Designing a minibinder against a hemerythrin-like domain-containing protein

Target, a hemerythrin-like domain-containing protein: MGFLHQLREEQAAIRERLDALERGLAAFHAADHPDARALHDDTLALVQALLPHHVHETQALARCLAAHEGNGRAEALRRAAERVLECGQALLEQLEDIEEDIVIPRDRLPTLGERFITVTREQLRREEQELLDAAEDTLSAGEWRRLAKSHTGATADRG

Starting binder: MSKEKEVEKLKKLIEILEENKDKLSEEELRIVRIYKLVLDRLYRMKEKGEIDDNEFFARSIKIFRYLLQFEISEEFREWWERYFR

Here is the predicted structure of the unmutated complex.
């Protein structure tokens, strides 16, 4: 099942990026002369990966599943994705401020970073344990083929 | 160059989405704003010489492909098809 496998690979890659961000935040906090640029770039890359995964791909799957169970799951996942994106936006804006030498409270960046990482890990867990399991149990082969075709045209590796 | 022209098209898309913000839900508008934040950062990296035009284009084009999935209006879809053919 190609589409489901692709989603699981994306989730694993996102988890690796979250682990790296967590280490980067700890190193930034411990450094005598912290440099926000690398942390900003890591956060940027992570947000670039999260947007299509949470907003487009998992929502397409949840909408397909809604034909069998109603829209409740799709709406819940949309709200949770919004919280993830709000936290990511706040972290990116704070990193921008730091690079522009705006003075901020010392605990602000670790607080925003932990919040972003926490909500994102929770969303991935919900996807794996609730969305993907339900879809695997419910969707027909035809529905999986339609998702793969639509997803490939919208988000496939195009060069 | 062709790639500088493509960068200009990408910037124009964000302007069009912002000009049509009243046709977007709050959730859609937040997503557009986050993509804009990412693109603005990539553009500043290019202007500082930290990435070149090819790298900027490569990283930016995936973002715009996802932005195109927003259905704002028939007029926007027609404009996009003419502009980005």
């Amino acid at each position: 099942m190609g589409f489901l496998h692709q989603l699981r690979e994306e989730q694993a890659a996102i988890r690796e990026r979250l682990d790296a961000l967590e280490r980067g935040l700890a190193a930034f906090h411990a450094a005598d002369h912290p440099d926000a640029r690398a942390l900003h770039d890591d956060t940027l890359a992570l947000v670039q990966a999260l947007l299509p995964h949470h907003v487009h791909e998992t929502q397409a799957l949840a909408r397909c599943l809604a034909a069998h169970e109603g829209n409740g799951r799709a709406e819940a996942l949309r709200r949770a994705a919004e919280r993830v994106l709000e936290c990511g936006q706040a972290l990116l804006e704070q990193l921008e401020d730091i690079e522009e030498d705006i003075v901020i409270p010392r605990d602000r960046l670790p607080t925003l970073g932990e919040r972003f990482i926490t909500v994102t890990r929770e969303q991935l867990r919900r996807e794996e344990q609730e969305l993907l399991d339900a879809a695997e149990d419910t969707l027909s082969a035809g529905e999986w083929r339609r998702l793969a075709k639509s997803h490939t045209g919208a988000t496939a590796d195009r060069g | 160059m062709s790639k500088e022209k493509e960068v200009e098209k990408l910037k124009k898309l964000i302007e069009i989405l912002e000009e049509n913000k009243d046709k977007l839900s709050e959730e859609e508008l937040r997503i557009v704003r986050i993509y804009k934040l990412v693109l603005d950062r990539l553009y500043r990296m290019k202007e500082k010489g930290e990435i070149d035009d090819n790298e900027f284009f490569a990283r930016s084009i995936k973002i715009f492909r996802y932005l195109l999935q927003f259905e704002i209006s028939e007029e926007f879809r027609e404009w996009w098809e003419r502009y980005f053919r």

All structures and effects on binding described here are computed, not measured in experiments.

Problem: The first design makes R30K/Y35F/R41N in the binder. Arg30 forms salt bridges with target Glu82 and Glu86, Tyr35 touches target Leu51, and Arg41 lies against target His40 and Leu44 while pairing with Glu99. What happens?

Solution: A large predicted loss follows, and the start remains the working design. The variant cannot be placed reliably on the target. Shortening and neutralizing Arg41 is a plausible cause, but the three effects cannot be separated.

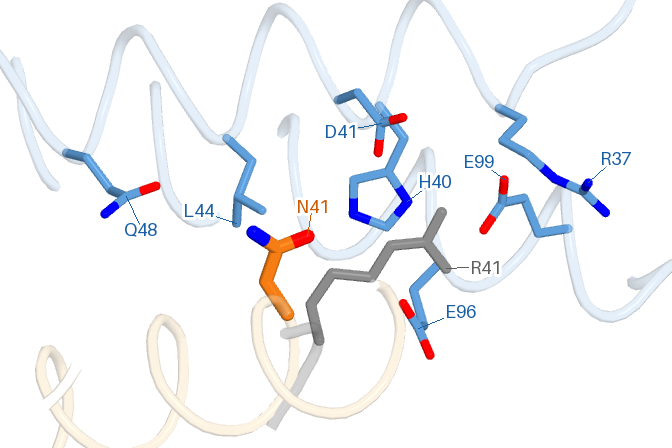
R41N, overlaid on the earlier pose near target His40, Leu44 and Glu99, with the old side chain gray, the new one orange and target residues blue. These views use one predicted model apiece and draw its polar contacts as dashes; the text goes by what most predictions agree on, which may be fewer bonds.

Problem: Binder Arg30 pairs with two target glutamates, Tyr66 touches target Pro52 and His56, and Phe70 also meets that histidine. How does R30Y/Y66H/F70Y fare?

Solution: The predicted loss is large. No dependable complex emerges, so blaming the removal of Arg30's charge is only a guess.

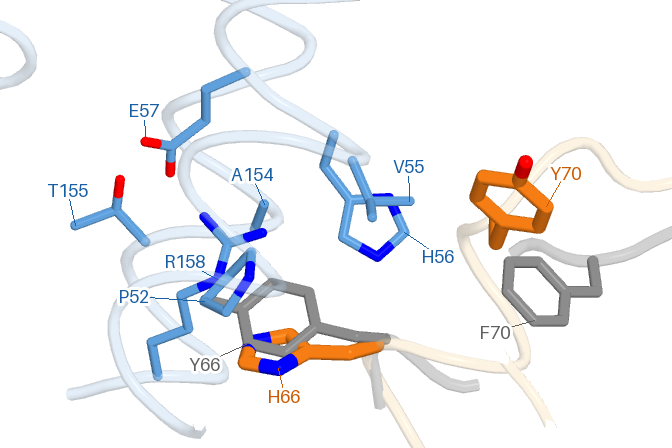
Y66H and F70Y near target Pro52, Val55 and His56.

Problem: In the binder's second helix, Glu27 pairs with target Arg78 but sits near Glu82, and Leu42 touches target Leu44. Binder Arg65 has no lasting contact. What does E27F/L42F/R65K do?

Solution: It brings a predicted gain and becomes the working design. Phe27 rests against target Arg78, Ala81, Glu82 and Leu85, Phe42 adds target Gln48, and Lys65 grazes target Asp157. Trading charge repulsion for aromatic packing probably helps, though no substitution is tested alone.

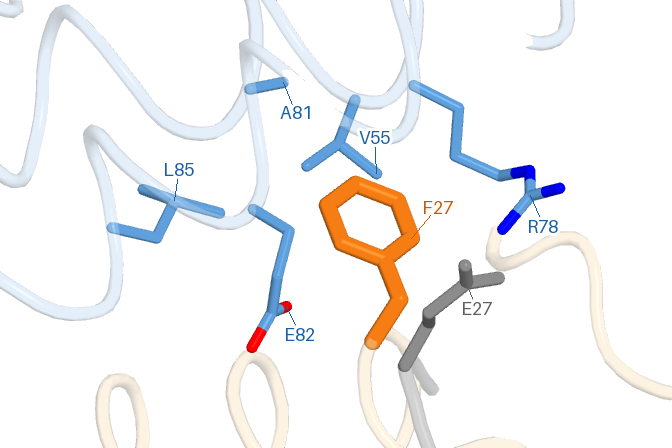
E27F among target Arg78, Ala81, Glu82 and Leu85.

Problem: Binder Ile34 touches target Leu85 and Gln89, while Phe70, in a loop, now meets target Val55. What follows from I34N/F70L?

Solution: The result is a predicted gain, and both substitutions are carried forward. Asn34 contacts target Val47, Leu51 and Gln89 and hydrogen-bonds to the backbone of Leu85 and Gln89. Leu70 keeps the contact with target Val55. A small amide can suit a greasy site when it finds hydrogen-bond partners, which may be the case here.

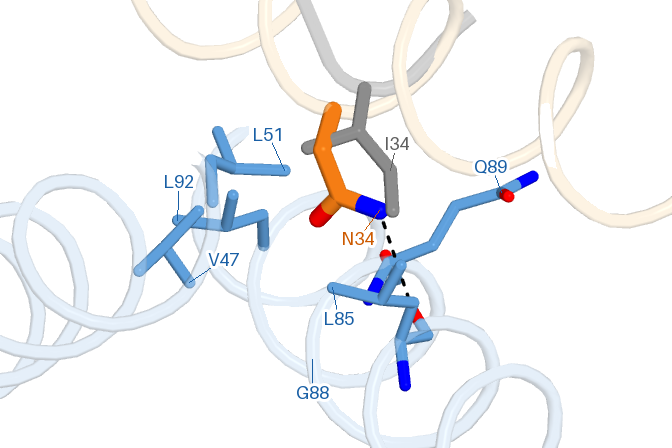
I34N among target Val47, Leu51, Leu85 and Gln89.

Problem: N34Q/R44K lengthens that backbone-bonding amide and replaces binder Arg44, which pairs with target Glu96 and Glu100. How does it compare?

Solution: It shows a predicted loss. Lys44 keeps both salt bridges, but Gln34 loses target Val47 and bonds to the side chain of target Gln89 instead of its backbone. The longer amide may fit less snugly.

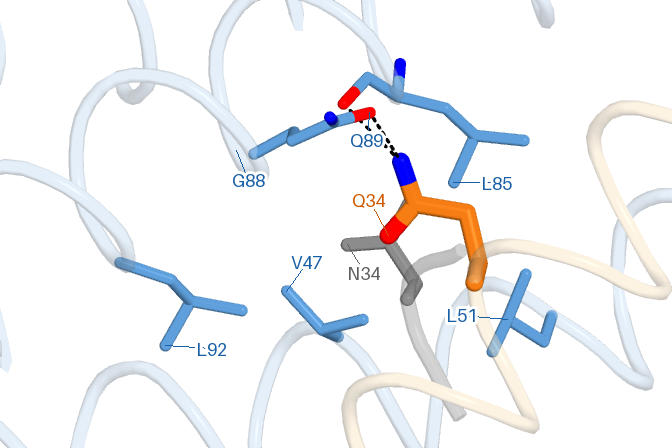
N34Q near target Val47, Leu85 and Gln89.

Problem: Binder Arg30 now lies along target Leu85, pairs with Glu86 and hydrogen-bonds to Gln89. Binder Tyr35 touches target Leu51. What is the effect of R30G/Y35F?

Solution: There is a large predicted loss. Phe35 still meets target Leu51, whereas Gly30 only brushes target Leu85. The missing side chain and glycine's tendency to loosen helices are likely contributors.

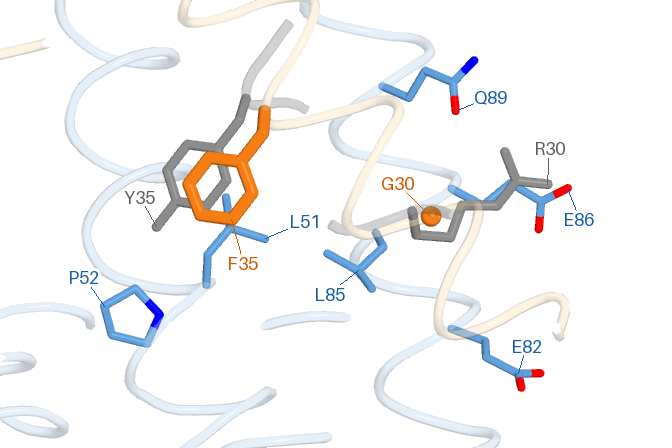
R30G and Y35F with target Leu51, Leu85, Glu86 and Gln89.

Problem: R30L/M45H replaces the same arginine along with binder Met45, which currently has no stable partner. What results?

Solution: Predicted binding is essentially unchanged, and the working design stays. Leu30 lies against target Glu82, Leu85 and Glu86, and His45 hydrogen-bonds to target Asp41. Packing may replace the salt bridge at position 30, although His45 could be compensating.

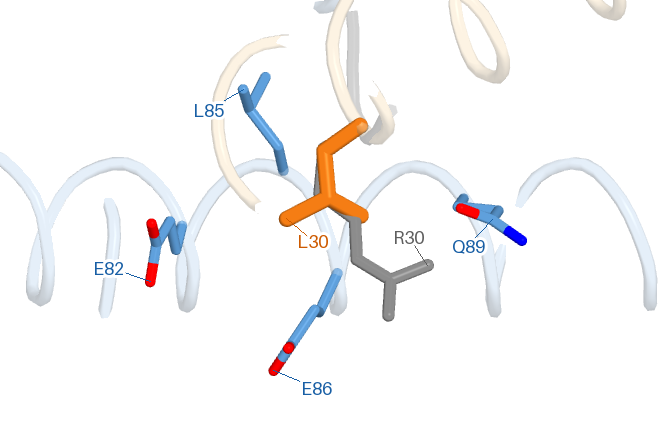
R30L beside target Glu82, Leu85 and Glu86.

Problem: Binder Glu26 touches target Glu82 near Glu86, Asn34 bonds to the target backbone, and binder Leu68 has no regular contact. How does E26D/N34H/L68F do?

Solution: This design suffers a large predicted loss. His34 keeps the bond to target Leu85 but loses Val47 and the Gln89 backbone bond. Asp26 scarcely reaches target Glu82, and Phe68 meets target Arg158. The histidine ring may be too bulky for this site.

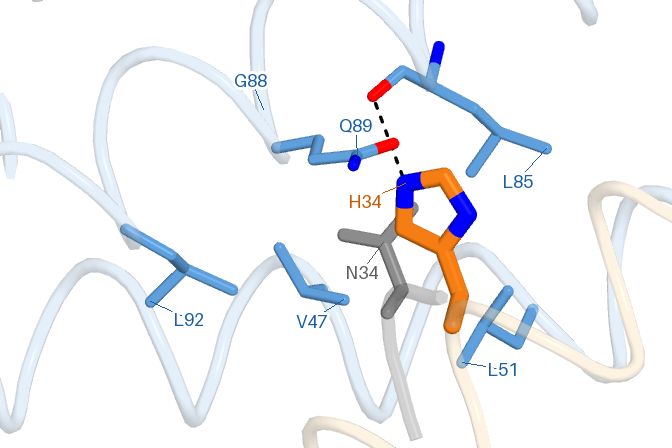
N34H among target Val47, Leu51, Leu85 and Gln89.

Problem: R30Q/L68I changes binder Arg30, the partner of target Leu85, Glu86 and Gln89, and the unengaged binder Leu68. What is the outcome?

Solution: A large loss is predicted. Gln30 touches target Leu85 and Glu86 without the salt bridge or hydrogen bond, while Ile68 stays unengaged. Binder Ile31 also loses target Leu51 and Leu85. Glutamine may fall short because it offers neither arginine's charge nor leucine's hydrophobicity.

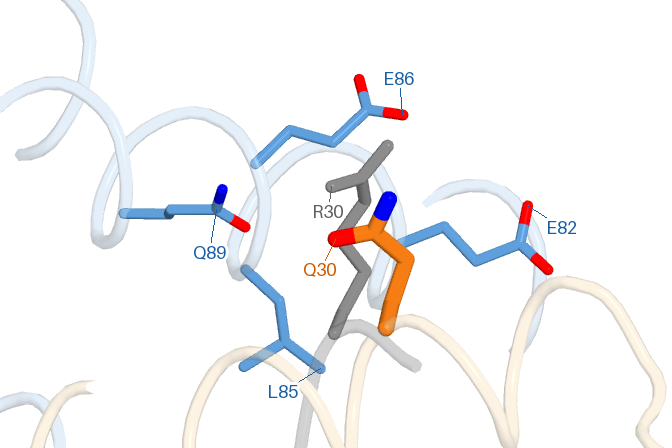
R30Q beside target Leu85, Glu86 and Gln89.

Problem: Binder Phe27 contacts target His54, Val55, Arg78, Ala81 and Glu82. Binder Arg41 meets target His40, Leu44 and Glu99, close to the like-charged Arg37. What does F27T/R41Q do?

Solution: It gives a large predicted loss, with no trustworthy binding arrangement. Removing a broadly packed ring and a salt bridge probably weakens both ends of the contact helix.

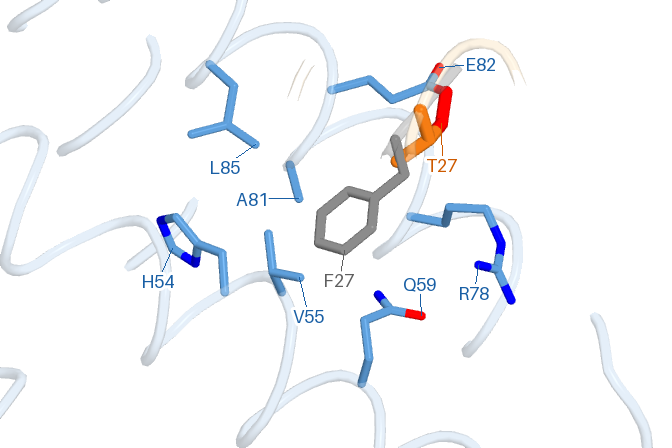
F27T near target His54, Val55, Arg78 and Glu82.

Problem: Neither Lys12 in the binder's first helix nor Phe64 in its third has a lasting target contact. What comes of K12E/F64K?

Solution: A predicted gain makes this the working design. Neither new residue engages the target, so the contacts do not explain the result.

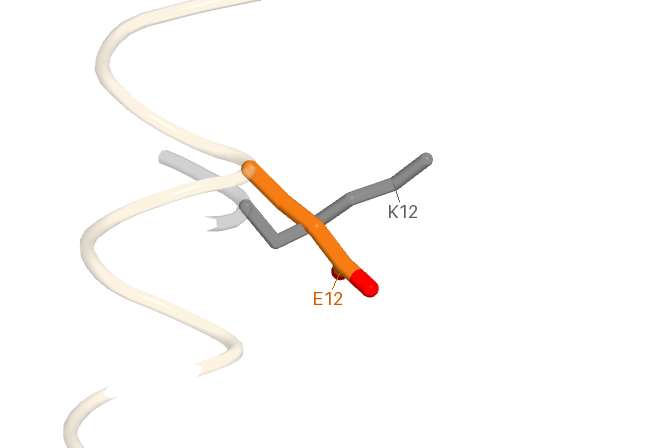
K12E, with no target residue close enough to draw.

Problem: Binder Phe27 now also reaches target Thr58 and Gln59, and Glu50, in a binder loop, lies against target Arg37 in a salt bridge. How does F27S/E50D fare?

Solution: The pair yields a predicted loss. Ser27 hydrogen-bonds to target Glu82 but lacks the ring's packing, while Asp50 retains the salt bridge. The lost aromatic surface seems the likelier cause.

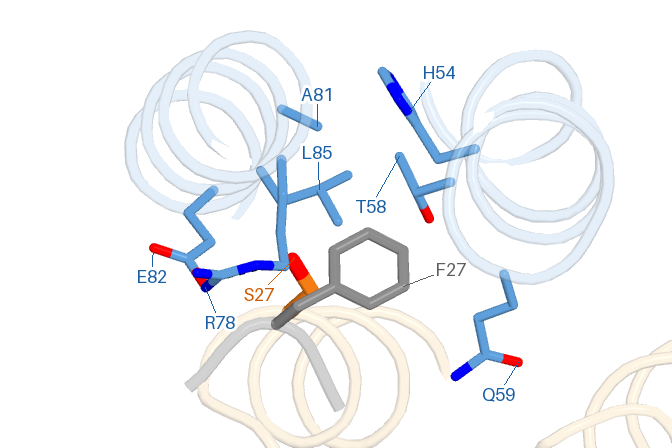
F27S near target His54, Thr58, Gln59 and Glu82.

Problem: Binder Phe42 touches target Gln48, and binder Glu50 pairs with target Arg37. What happens with F42L/E50Q?

Solution: A loss is predicted. Leu42 only skims target Leu44, and Gln50 touches target Arg37 without an opposite charge. Either change could be responsible.

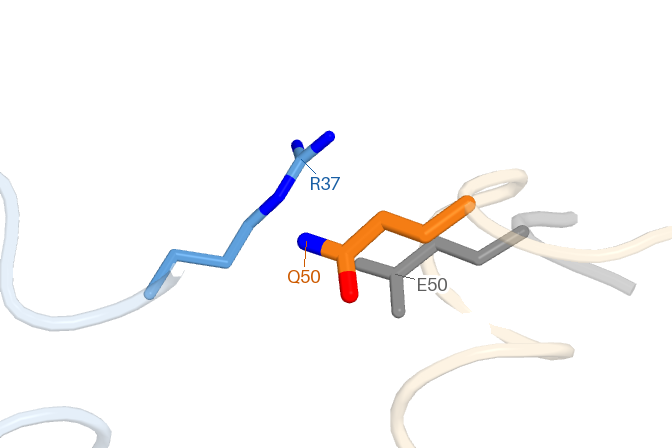
E50Q beside target Arg37.

Problem: F27R/F42Y/R44K alters the binder's ring between target His54 and Glu82, its ring on target Gln48, and its partner for target Glu96 and Glu100. What follows?

Solution: The predicted loss is large, and the binder finds no convincing placement. A positive charge at position 27 might be repelled by target Arg78, though the other substitutions may contribute.

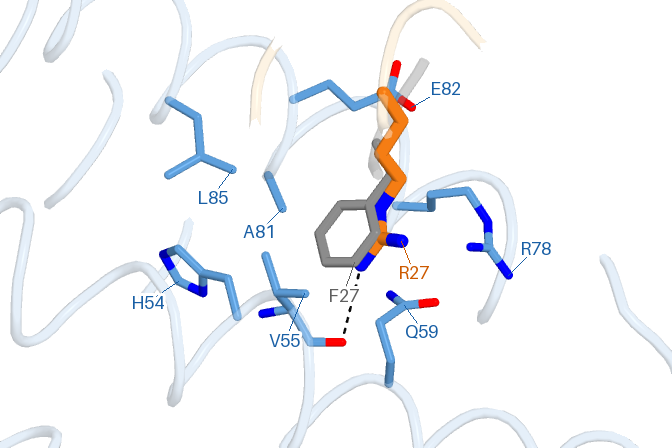
F27R near target His54, Arg78 and Glu82.

Problem: Binder Glu26 touches target Glu82, Ile31 contacts target Leu51, Val55 and Leu85, and Tyr66 meets target Pro52. How does E26D/I31T/Y66N compare?

Solution: Predicted binding stays level, so the working design is retained. Asp26 keeps target Glu82, Thr31 keeps only target Leu51, and Asn66 grazes target Pro52. New contacts, including a salt bridge from binder Arg30 to target Glu82, may offset the reduced packing.

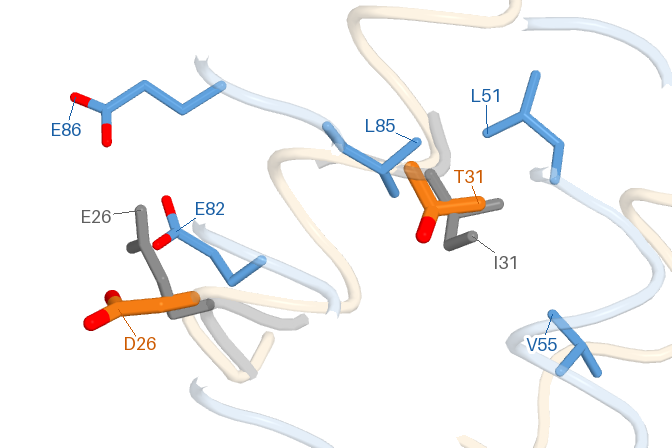
I31T and E26D with target Leu51, Val55, Glu82 and Leu85.

Problem: Binder Val38 sits against target Leu44 and Gln48, and binder Arg30 engages target Leu85, Glu86 and Gln89. What does R30S/V38Y do?

Solution: It produces a large predicted loss. The binder shifts, Tyr38 meets target Val47 and Leu51, and Ser30 hardly reaches target Glu82. The bulky tyrosine may displace the helix while serine provides little hold.

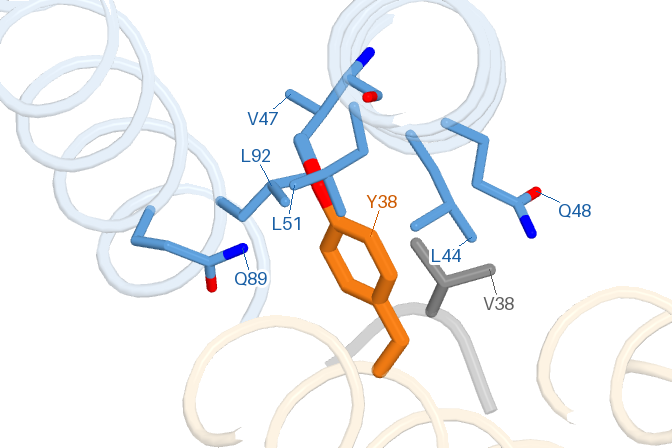
V38Y among target Leu44, Val47, Gln48 and Leu51.

Problem: I31D/R41Q changes the binder's contact with target Leu51, Val55 and Leu85 and its salt bridge to target Glu99. What is the result?

Solution: A large predicted loss leaves no reliable complex to inspect. Placing a charge on a hydrophobic patch is probably costly, as may be losing Arg41's reach and charge.

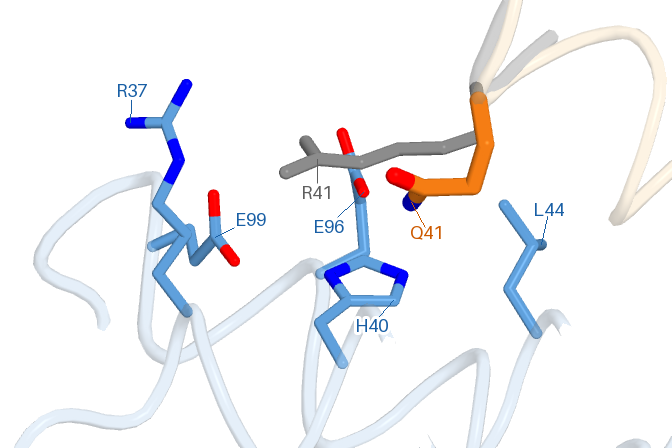
R41Q, overlaid on the earlier pose near target His40, Leu44 and Glu99.

Problem: Binder Arg30 and Arg41 pair with target Glu86 and Glu99 respectively, while binder Lys65 has no stable partner. How does R30A/R41H/K65D fare?

Solution: The outcome is a predicted loss. Ala30 retains target Leu85, His41 retains target His40 and Leu44, and Asp65 stays unengaged. Both salt bridges disappear, but the surviving packing may limit the damage.

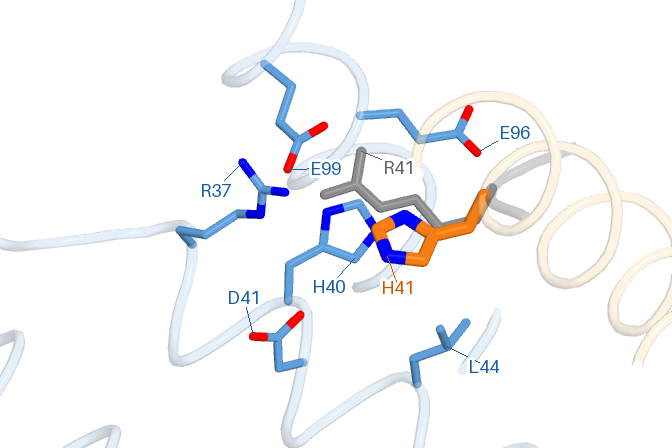
R41H near target His40, Leu44 and Glu99.

The best design overall carries K12E/E27F/I34N/L42F/F64K/R65K/F70L and shows a large predicted gain over the start, with a confidently modelled interface.

Final binder: MSKEKEVEKLKELIEILEENKDKLSEFELRIVRNYKLVLDRFYRMKEKGEIDDNEFFARSIKIKKYLLQLEISEEFREWWERYFR

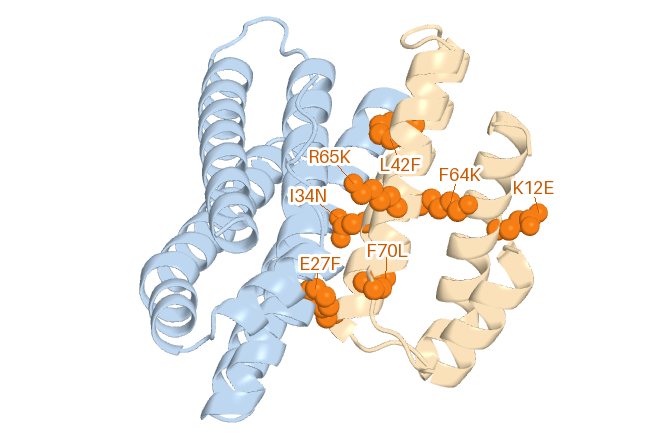
The final complex, with the target pale blue, the binder pale orange and side chains that differ from the start as orange spheres.

The predictions favor an interface carried by the binder's second helix: an aromatic ring at 27, a short amide at 34 that reaches the target backbone, a compact side chain at 38 and probably phenylalanine at 42. Position 30 suits arginine, with leucine apparently tolerated. Position 31 suits isoleucine against target Leu51, Val55 and Leu85, with threonine apparently tolerated. Complementary charges complete the site: binder Arg41 faces target Glu99, binder Arg44 faces target Glu96 and Glu100, and binder Glu50 faces target Arg37.

The predictions disfavor small polar or charged residues at 27, very small residues or glutamine at 30, aspartate at 31, larger side chains at 34 and 38, and shorter neutral ones at 41. Because the substitutions come in groups, each of these preferences remains an inference.